The target was a DUF4160 domain-containing protein from Alphaproteobacteria, possibly a single domain of it. Its site was a patch of strands and loops that mixed hydrophobic side chains with histidines and acidic residues.

Target sequence: MPTIVKIGNIAIQIYADDHNPPHFHVVTPDHEAAVLLDSLELMVGSMDRKSLKAALEWARDNKEQLINEWNRLNP

The binder was a 124-residue nanobody, starting from this sequence: EVQLLESGGGEVQPGGSLRLSCAASGFTVSTSLMSWYRQAPGKQREWVSTIIESGSLSYAESVKGRFTISRDNAKNTLYLQMSSLRAEDTAVYYCATYDYNFRGGLIPRKTYYWGQGTLVTVKP

Computed backbone of the complex, before any changes:
């Protein structure tokens, strides 16, 4: 299951065999986006401001976990 | 129709430099995720570098400090400046982009576009 965490309606996901550069996905009912792990910048897609803010706050506090999961799933 | 055409490959001495180009058509380079990959004989294709729409750059550890990705938006062209070349950099270099086809909470479908590649040979 690619979901690392759910924050209300927000799912933060890392997929196996995904493309570099390292990134995670932010998924809500209405929007989907990929975010660079290193810079926490929007890579592709779109996200509402409130959901993106919440996802990025969590990601900032848990960046080591996300990096470790990326490396485990995308050696 | 999306097309990518690499050029600039050739033979070079160790420590030398080359600049690769990737002319794009059917889409806009400046608003796209653009990557370089390479494939050495008998090996899997490996990621080299990426530039995203915002201009943020990413590099594989093996090329950091030696390779620079850039783009020319007016020419719709992606570049890879390679310097301090080593024998292990010998490979066919590919320009790539992909579309994310997001599916409302399902795993996104990714459609890849590759160029034909350009050969870089670093002499022993």
């Amino acid at each position: 299951m690619p979901t690392i965490v759910k924050i209300g309606n927000i799912a933060i996901q890392i997929y196996a065999d995904d493309h570099n550069p390292p990134h995670f996905h932010v998924v809500t009912p209405d929007h989907e986006a990929a975010v660079l792990l290193d810079s926490l910048e929007l890579m592709v897609g779109s996200m509402d401001r409130k959901s993106l803010k919440a996802a990025l706050e969590w990601a900032r506090d848990n960046k080591e976990q996300l990096i470790n999961e990326w490396n485990r799933l995308n050696p | 129709e999306v097309q990518l055409l690499e050029s600039g490959g050739g033979e070079v001495q160790p420590g030398g430099s080359l600049r690769l180009s990737c002319a794009a058509s059917g889409f806009t380079v400046s608003t796209s995720l653009m990557s370089w990959y390479r494939q050495a004989p008998g090996k899997q294709r490996e990621w080299v570098s990426t530039i995203i729409e915002s201009g943020s750059l990413s590099y594989a550890e093996s090329v950091k400090g030696r390779f620079t990705i850039s783009r020319d938006n007016a020419k719709n062209t992606l570049y890879l400046q390679m310097s301090s070349l080593r024998a292990e950099d010998t490979a066919v270099y590919y320009c790539a982009t992909y579309d994310y086809n997001f599916r409302g909470g399902l795993i996104p479908r990714k459609t890849y576009y590759w160029g034909q590649g350009t050969l870089v040979t670093v002499k022993p």

All structures and binding effects described here were computed, not observed. Numbering runs sequentially along each chain and follows no antibody scheme.

In the starting model, the first reference, binder W47, T50 and S58 gathered around target P21, while binder L33 and I52 lay against target M43. CDR3 covered target Y15, D18, H19, E32, V44 and their neighbours.

The G104→F variant was predicted to bind about as well as the reference. This CDR3 glycine had made a backbone hydrogen bond to target E32. Phenylalanine kept the bond and added packing against target D30, H31 and E32, but that polar edge probably offered little to an aromatic ring.

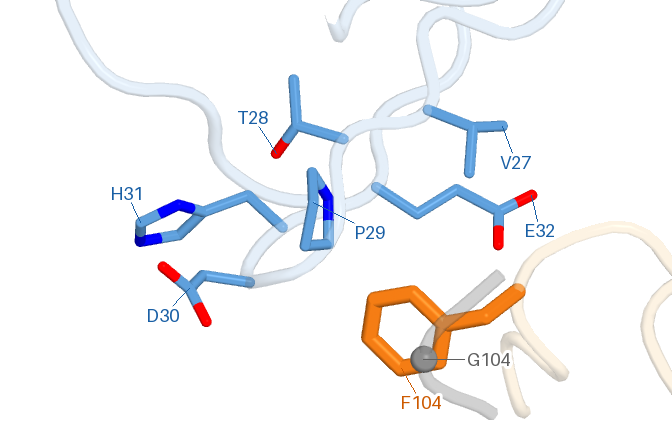
G104→F beside target D30, H31 and E32, with the old residue in gray, the new one in orange and target residues in blue. The close-ups each come from a single predicted structure, whose polar contacts are dashed; the discussion ignores those that don't recur across predictions.

In the next prediction, Y98→R/F102→R/G104→Y made binding weaker. In the reference CDR3, Y98 had rested on target H19, F102 on target E32, A33, V44 and G45, and G104 had bonded to target E32. The variant could not be placed with confidence, so its contacts offered no explanation and no single substitution could be blamed.

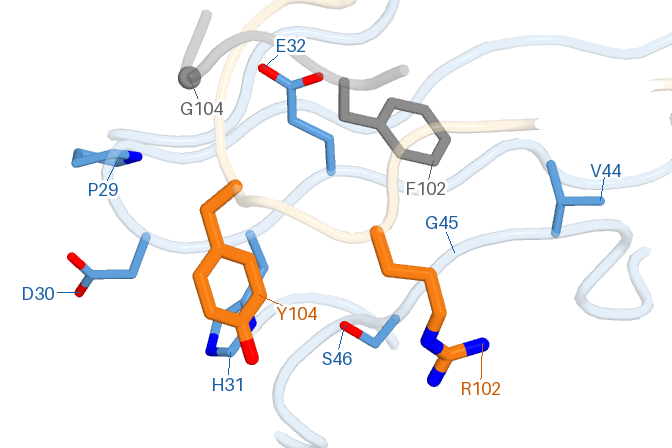
F102→R/G104→Y laid onto the reference pose, near target P29 to E32 and V44 to S46.

Introduced into the reference, G104→H produced no net change in computed binding. The histidine leaned on target P29 and gave up the backbone bond to target E32, which suggested that this bond was replaceable.

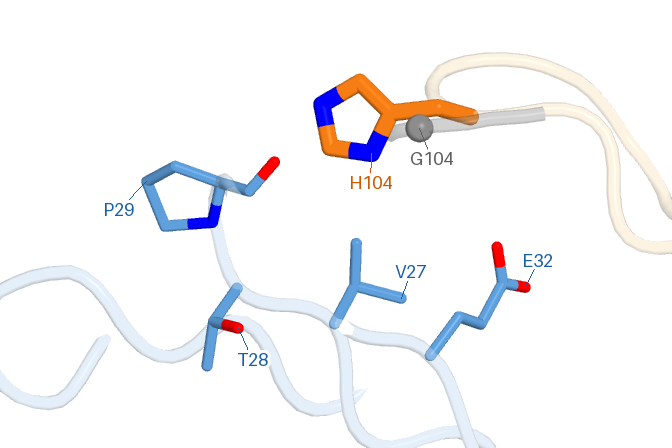
G104→H with target V27, T28, P29 and E32.

Of the reference and the I52→V/I107→Y/Y112→N design, neither was the better predicted binder. In CDR2, valine still met target M43, and in CDR3, tyrosine took over the contact with target Y15. Asparagine lost the hydrogen bond and packing that binder Y112 had made with target H19, so either these mattered little or the other substitutions compensated.

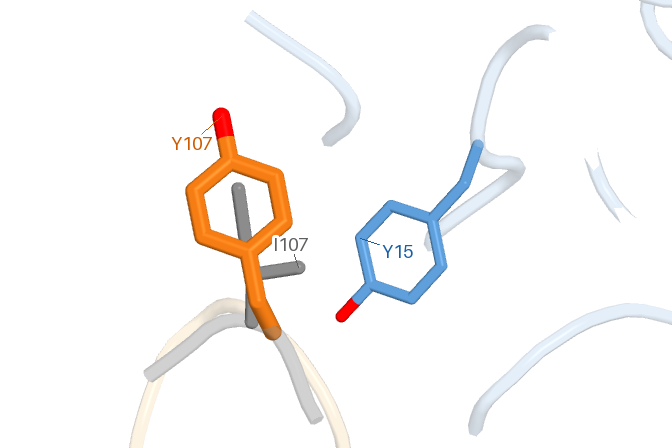
I107→Y beside target Y15.

The E53→I variant was expected to bind much as the reference did. Neither side chain at this CDR2 position made a lasting contact with the target, which probably explained why removing the charge mattered so little.

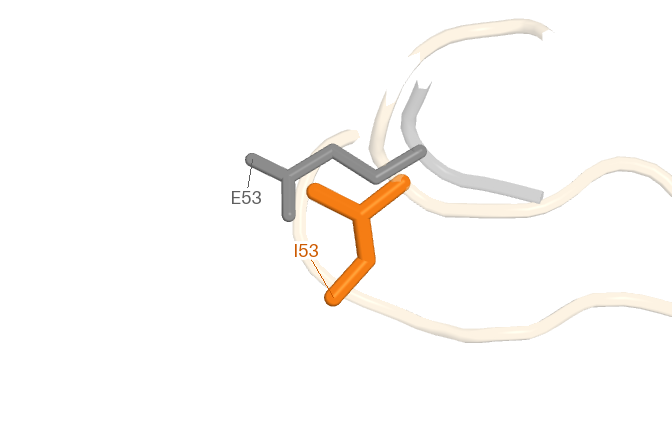
E53→I, with no target residue close enough to draw.

According to the model, Y98→V made binding far stronger, and this design became the reference. The tyrosine near the start of CDR3 had packed against target H19, whereas valine only grazed it, and binder Y100 lost its contact with target H25. Lost contacts alone did not explain the gain. One possibility was that the bulky ring had crowded the interface, and a small, uncharged side chain let the loop settle.

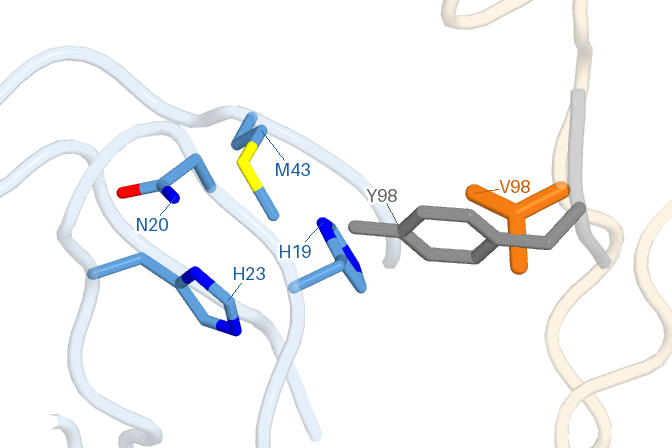
Y98→V with target H19, N20, H23 and M43.

Introduced into this new reference, L33→F/S58→F/Y112→L produced a large loss in predicted binding. Binder L33 in CDR1 had touched target M43, S58 in CDR2 target P21, and Y112 in CDR3 target H19. No reliable pose emerged for the variant. Two new rings may have overfilled the interface, although the substitutions were not tested separately.

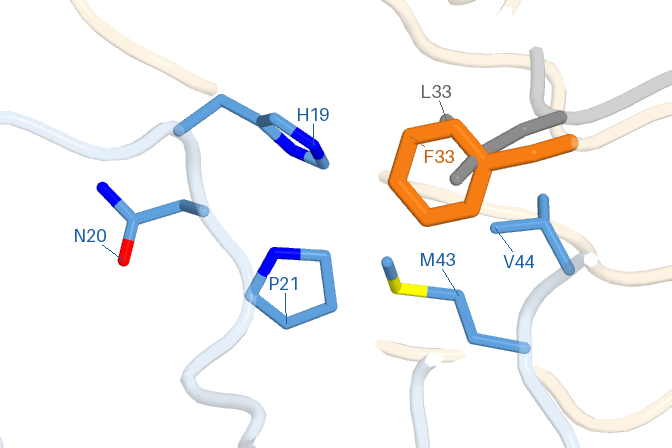
L33→F with target H19, N20, P21, M43 and V44.

Between the reference and the I52→L variant, the better modelled binder was the reference, by a wide margin. Both isomers packed against target L36 and M43, so the contacts did not account for the difference. With size and hydrophobicity essentially unchanged, shape was the likely cause, and the valine tolerated earlier shared isoleucine's β-branch.

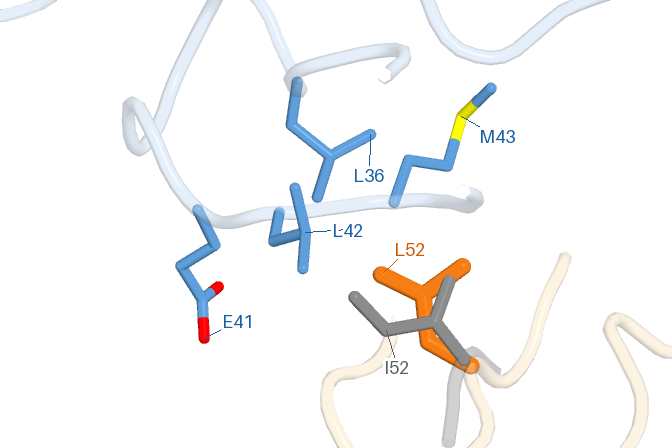
I52→L with target L36, E41, L42 and M43.

The Y100→I variant was predicted to bind far less avidly than the reference. With V98 in place in the binder, this CDR3 tyrosine had hydrogen-bonded to target H19 and packed against both it and target V44. Isoleucine kept only the V44 contact, presumably for want of reach and a hydroxyl. A new contact between binder W47 and target P22 did not make up the loss.

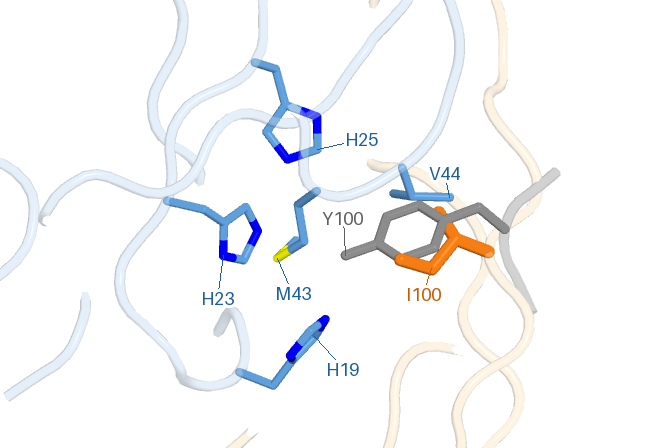
Y100→I with target H19, H23, H25, M43 and V44.

By calculation, Y100→P/F102→V/I107→L made binding much weaker. Binder position 100 let go of target H19 and V44, and position 102 of target E32, V44 and G45. The pose shifted, binder residue 107 moved from target Y15 to E32, A33, A34 and V44, and the salt bridge from binder K110 to target D18 broke. Losing the tyrosine plausibly contributed, given the previous design.

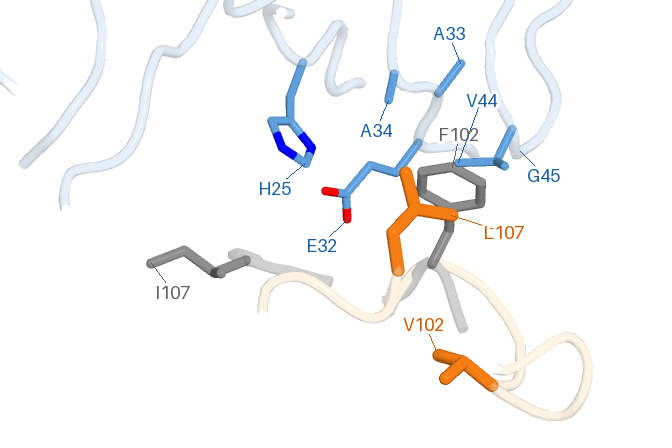
F102→V/I107→L near target E32, A33, A34 and V44, with the old binder laid onto the new pose.

Placed in the reference, I52→F produced a large loss in computed binding. Isoleucine had fitted against target L36 and M43, whereas the phenylalanine variant had no trustworthy pose. Together with the leucine result, this suggested a snug space where hydrophobicity alone was not enough.

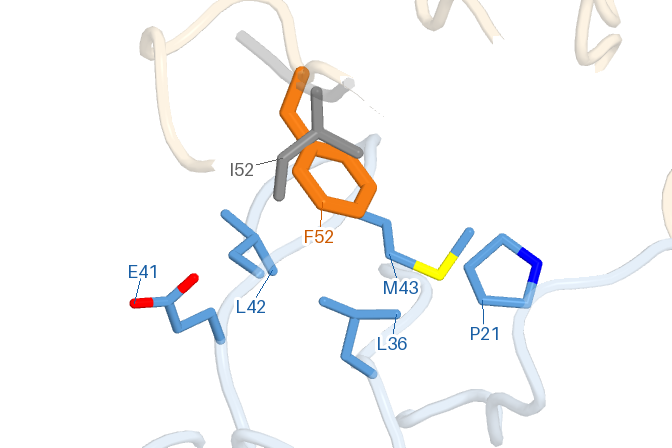
I52→F with target P21, L36, E41, L42 and M43.

Of the reference and S58→T/F102→N/P108→R, the better predicted binder was the reference. Threonine kept serine's contact with target P21, but asparagine only brushed target V44 and G45, where phenylalanine had packed, and arginine lost proline's contacts with target Y15 and H25. Binder I107 left target Y15 for E32, and binder G105 formed a backbone-to-backbone hydrogen bond with that glutamate. Putting polar groups in place of nonpolar ones in CDR3 may have been costly.

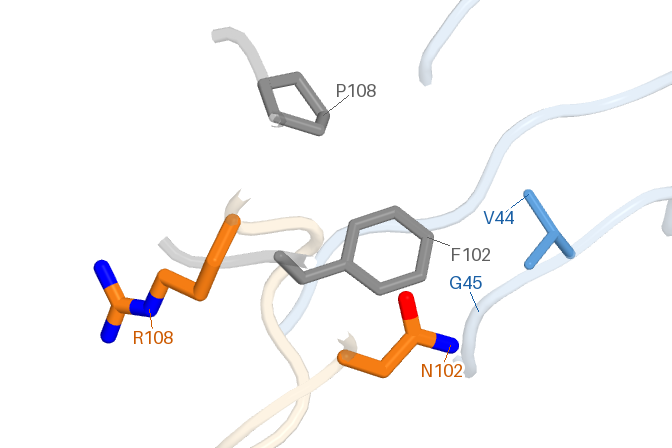
F102→N/P108→R with target V44 and G45, the old binder laid onto the new pose.

The S56→N variant was expected to bind about as well as the reference. Asparagine preserved this CDR2 position's hydrogen bond to target E41 and added packing against target L36 and E41, to no evident benefit. Either small polar side chain seemed to serve.

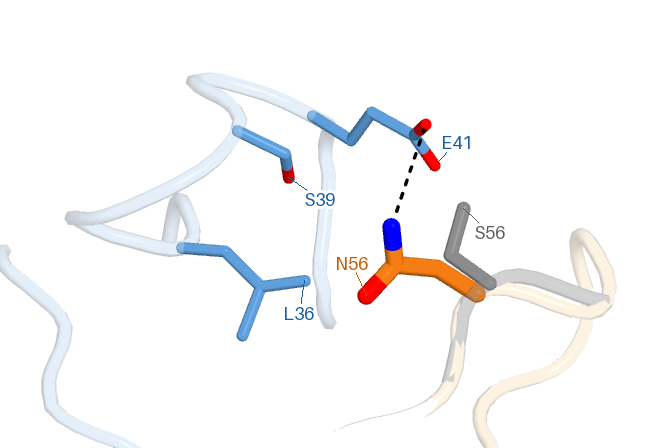
S56→N with target L36, S39 and E41.

In the model, L106→H left binding about the same. This CDR3 leucine had only skimmed target Y15 and E32, and histidine skimmed E32 alone, so there was probably little to lose.

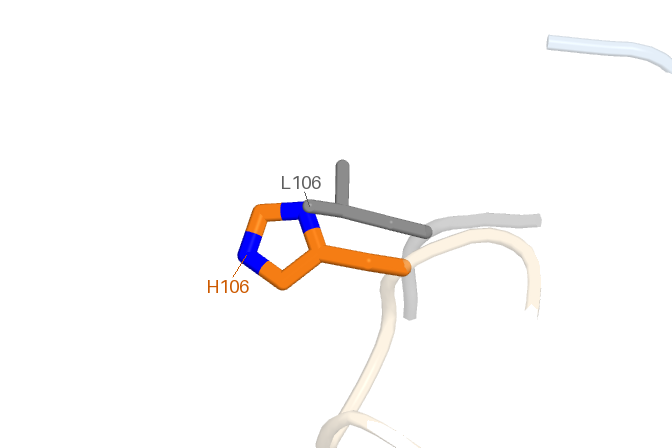
L106→H, with no target residue near enough to be shown.

Introduced into the reference, S58→V produced a gain in predicted binding and was carried forward alongside Y98→V. Serine had touched only target P21, while valine reached target L36 as well. Both partners were nonpolar, so a small branched hydrocarbon probably suited the space between them better than a hydroxyl did.

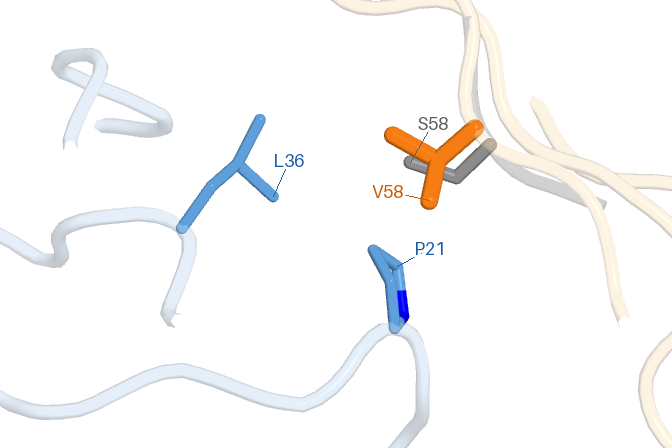
S58→V with target P21 and L36.

Between that reference and V58→I/F102→I/P108→L, the better computed binder was the variant, which became the reference in turn. Binder I58 kept both target P21 and L36. Binder I102 lost target E32 and only grazed V44 and G45, and binder L108 gave up target Y15 and H25. Elsewhere in CDR3, G104 lost its backbone bond to target E32, G105 traded its earlier bond to E32 for a backbone-to-backbone one, and I107 left target Y15 and bonded to E32 through its backbone. Binder L106 settled against target H31. Part of this rearrangement had also appeared in the less favorable S58→T/F102→N/P108→R design, so it did not explain the gain by itself, and no single substitution could take the credit.

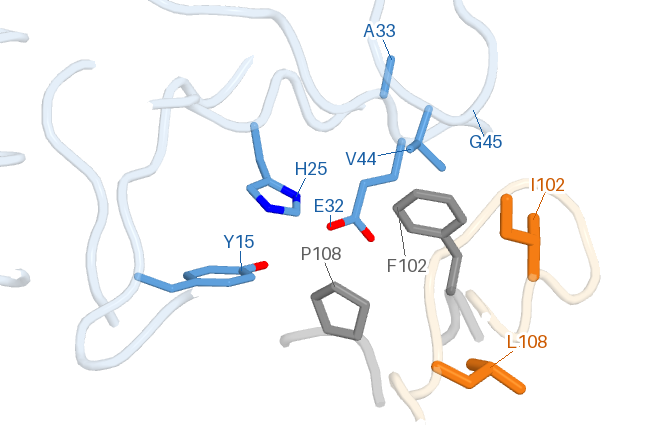
F102→I/P108→L with target Y15, H25, E32, V44 and G45.

This design was the best overall. It carried S58→I/Y98→V/F102→I/P108→L, had a confidently modelled interface, and was predicted to bind far better than the start.

Final sequence: EVQLLESGGGEVQPGGSLRLSCAASGFTVSTSLMSWYRQAPGKQREWVSTIIESGSLIYAESVKGRFTISRDNAKNTLYLQMSSLRAEDTAVYYCATVDYNIRGGLILRKTYYWGQGTLVTVKP

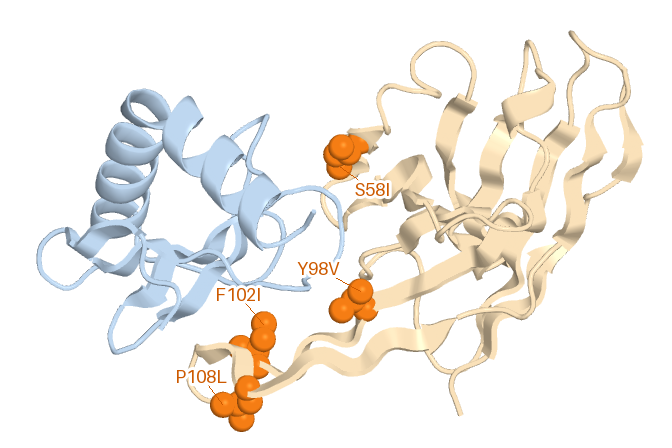
The final complex, with the target in pale blue, the binder in pale orange and side chains that differ from the start as orange spheres.

Against this target, the predictions favored compact, β-branched hydrophobic side chains at key binder positions: valine at 98 beside target H19, isoleucine at 52 against target M43, and valine or isoleucine at 58 between target P21 and L36. They also favored tyrosine at 100, where it could hydrogen-bond to target H19 while touching V44. Around these, the best design kept binder L33 on target M43, binder W47 and T50 on target P21, a small polar residue at 56 for target E41, and binder K110 paired with target D18, while the CDR3 backbone held target E32.

Binder positions 53, 104 and 106 tolerated the single substitutions tried, and aliphatic residues at 102 and 108 were accepted in combination. The predictions argued against leucine or phenylalanine at 52 and against giving up the tyrosine at 100. Less certainly, because these came only in combinations, they also disfavored phenylalanine at 33 and 58 and charged or strongly polar residues at 98, 102 and 108.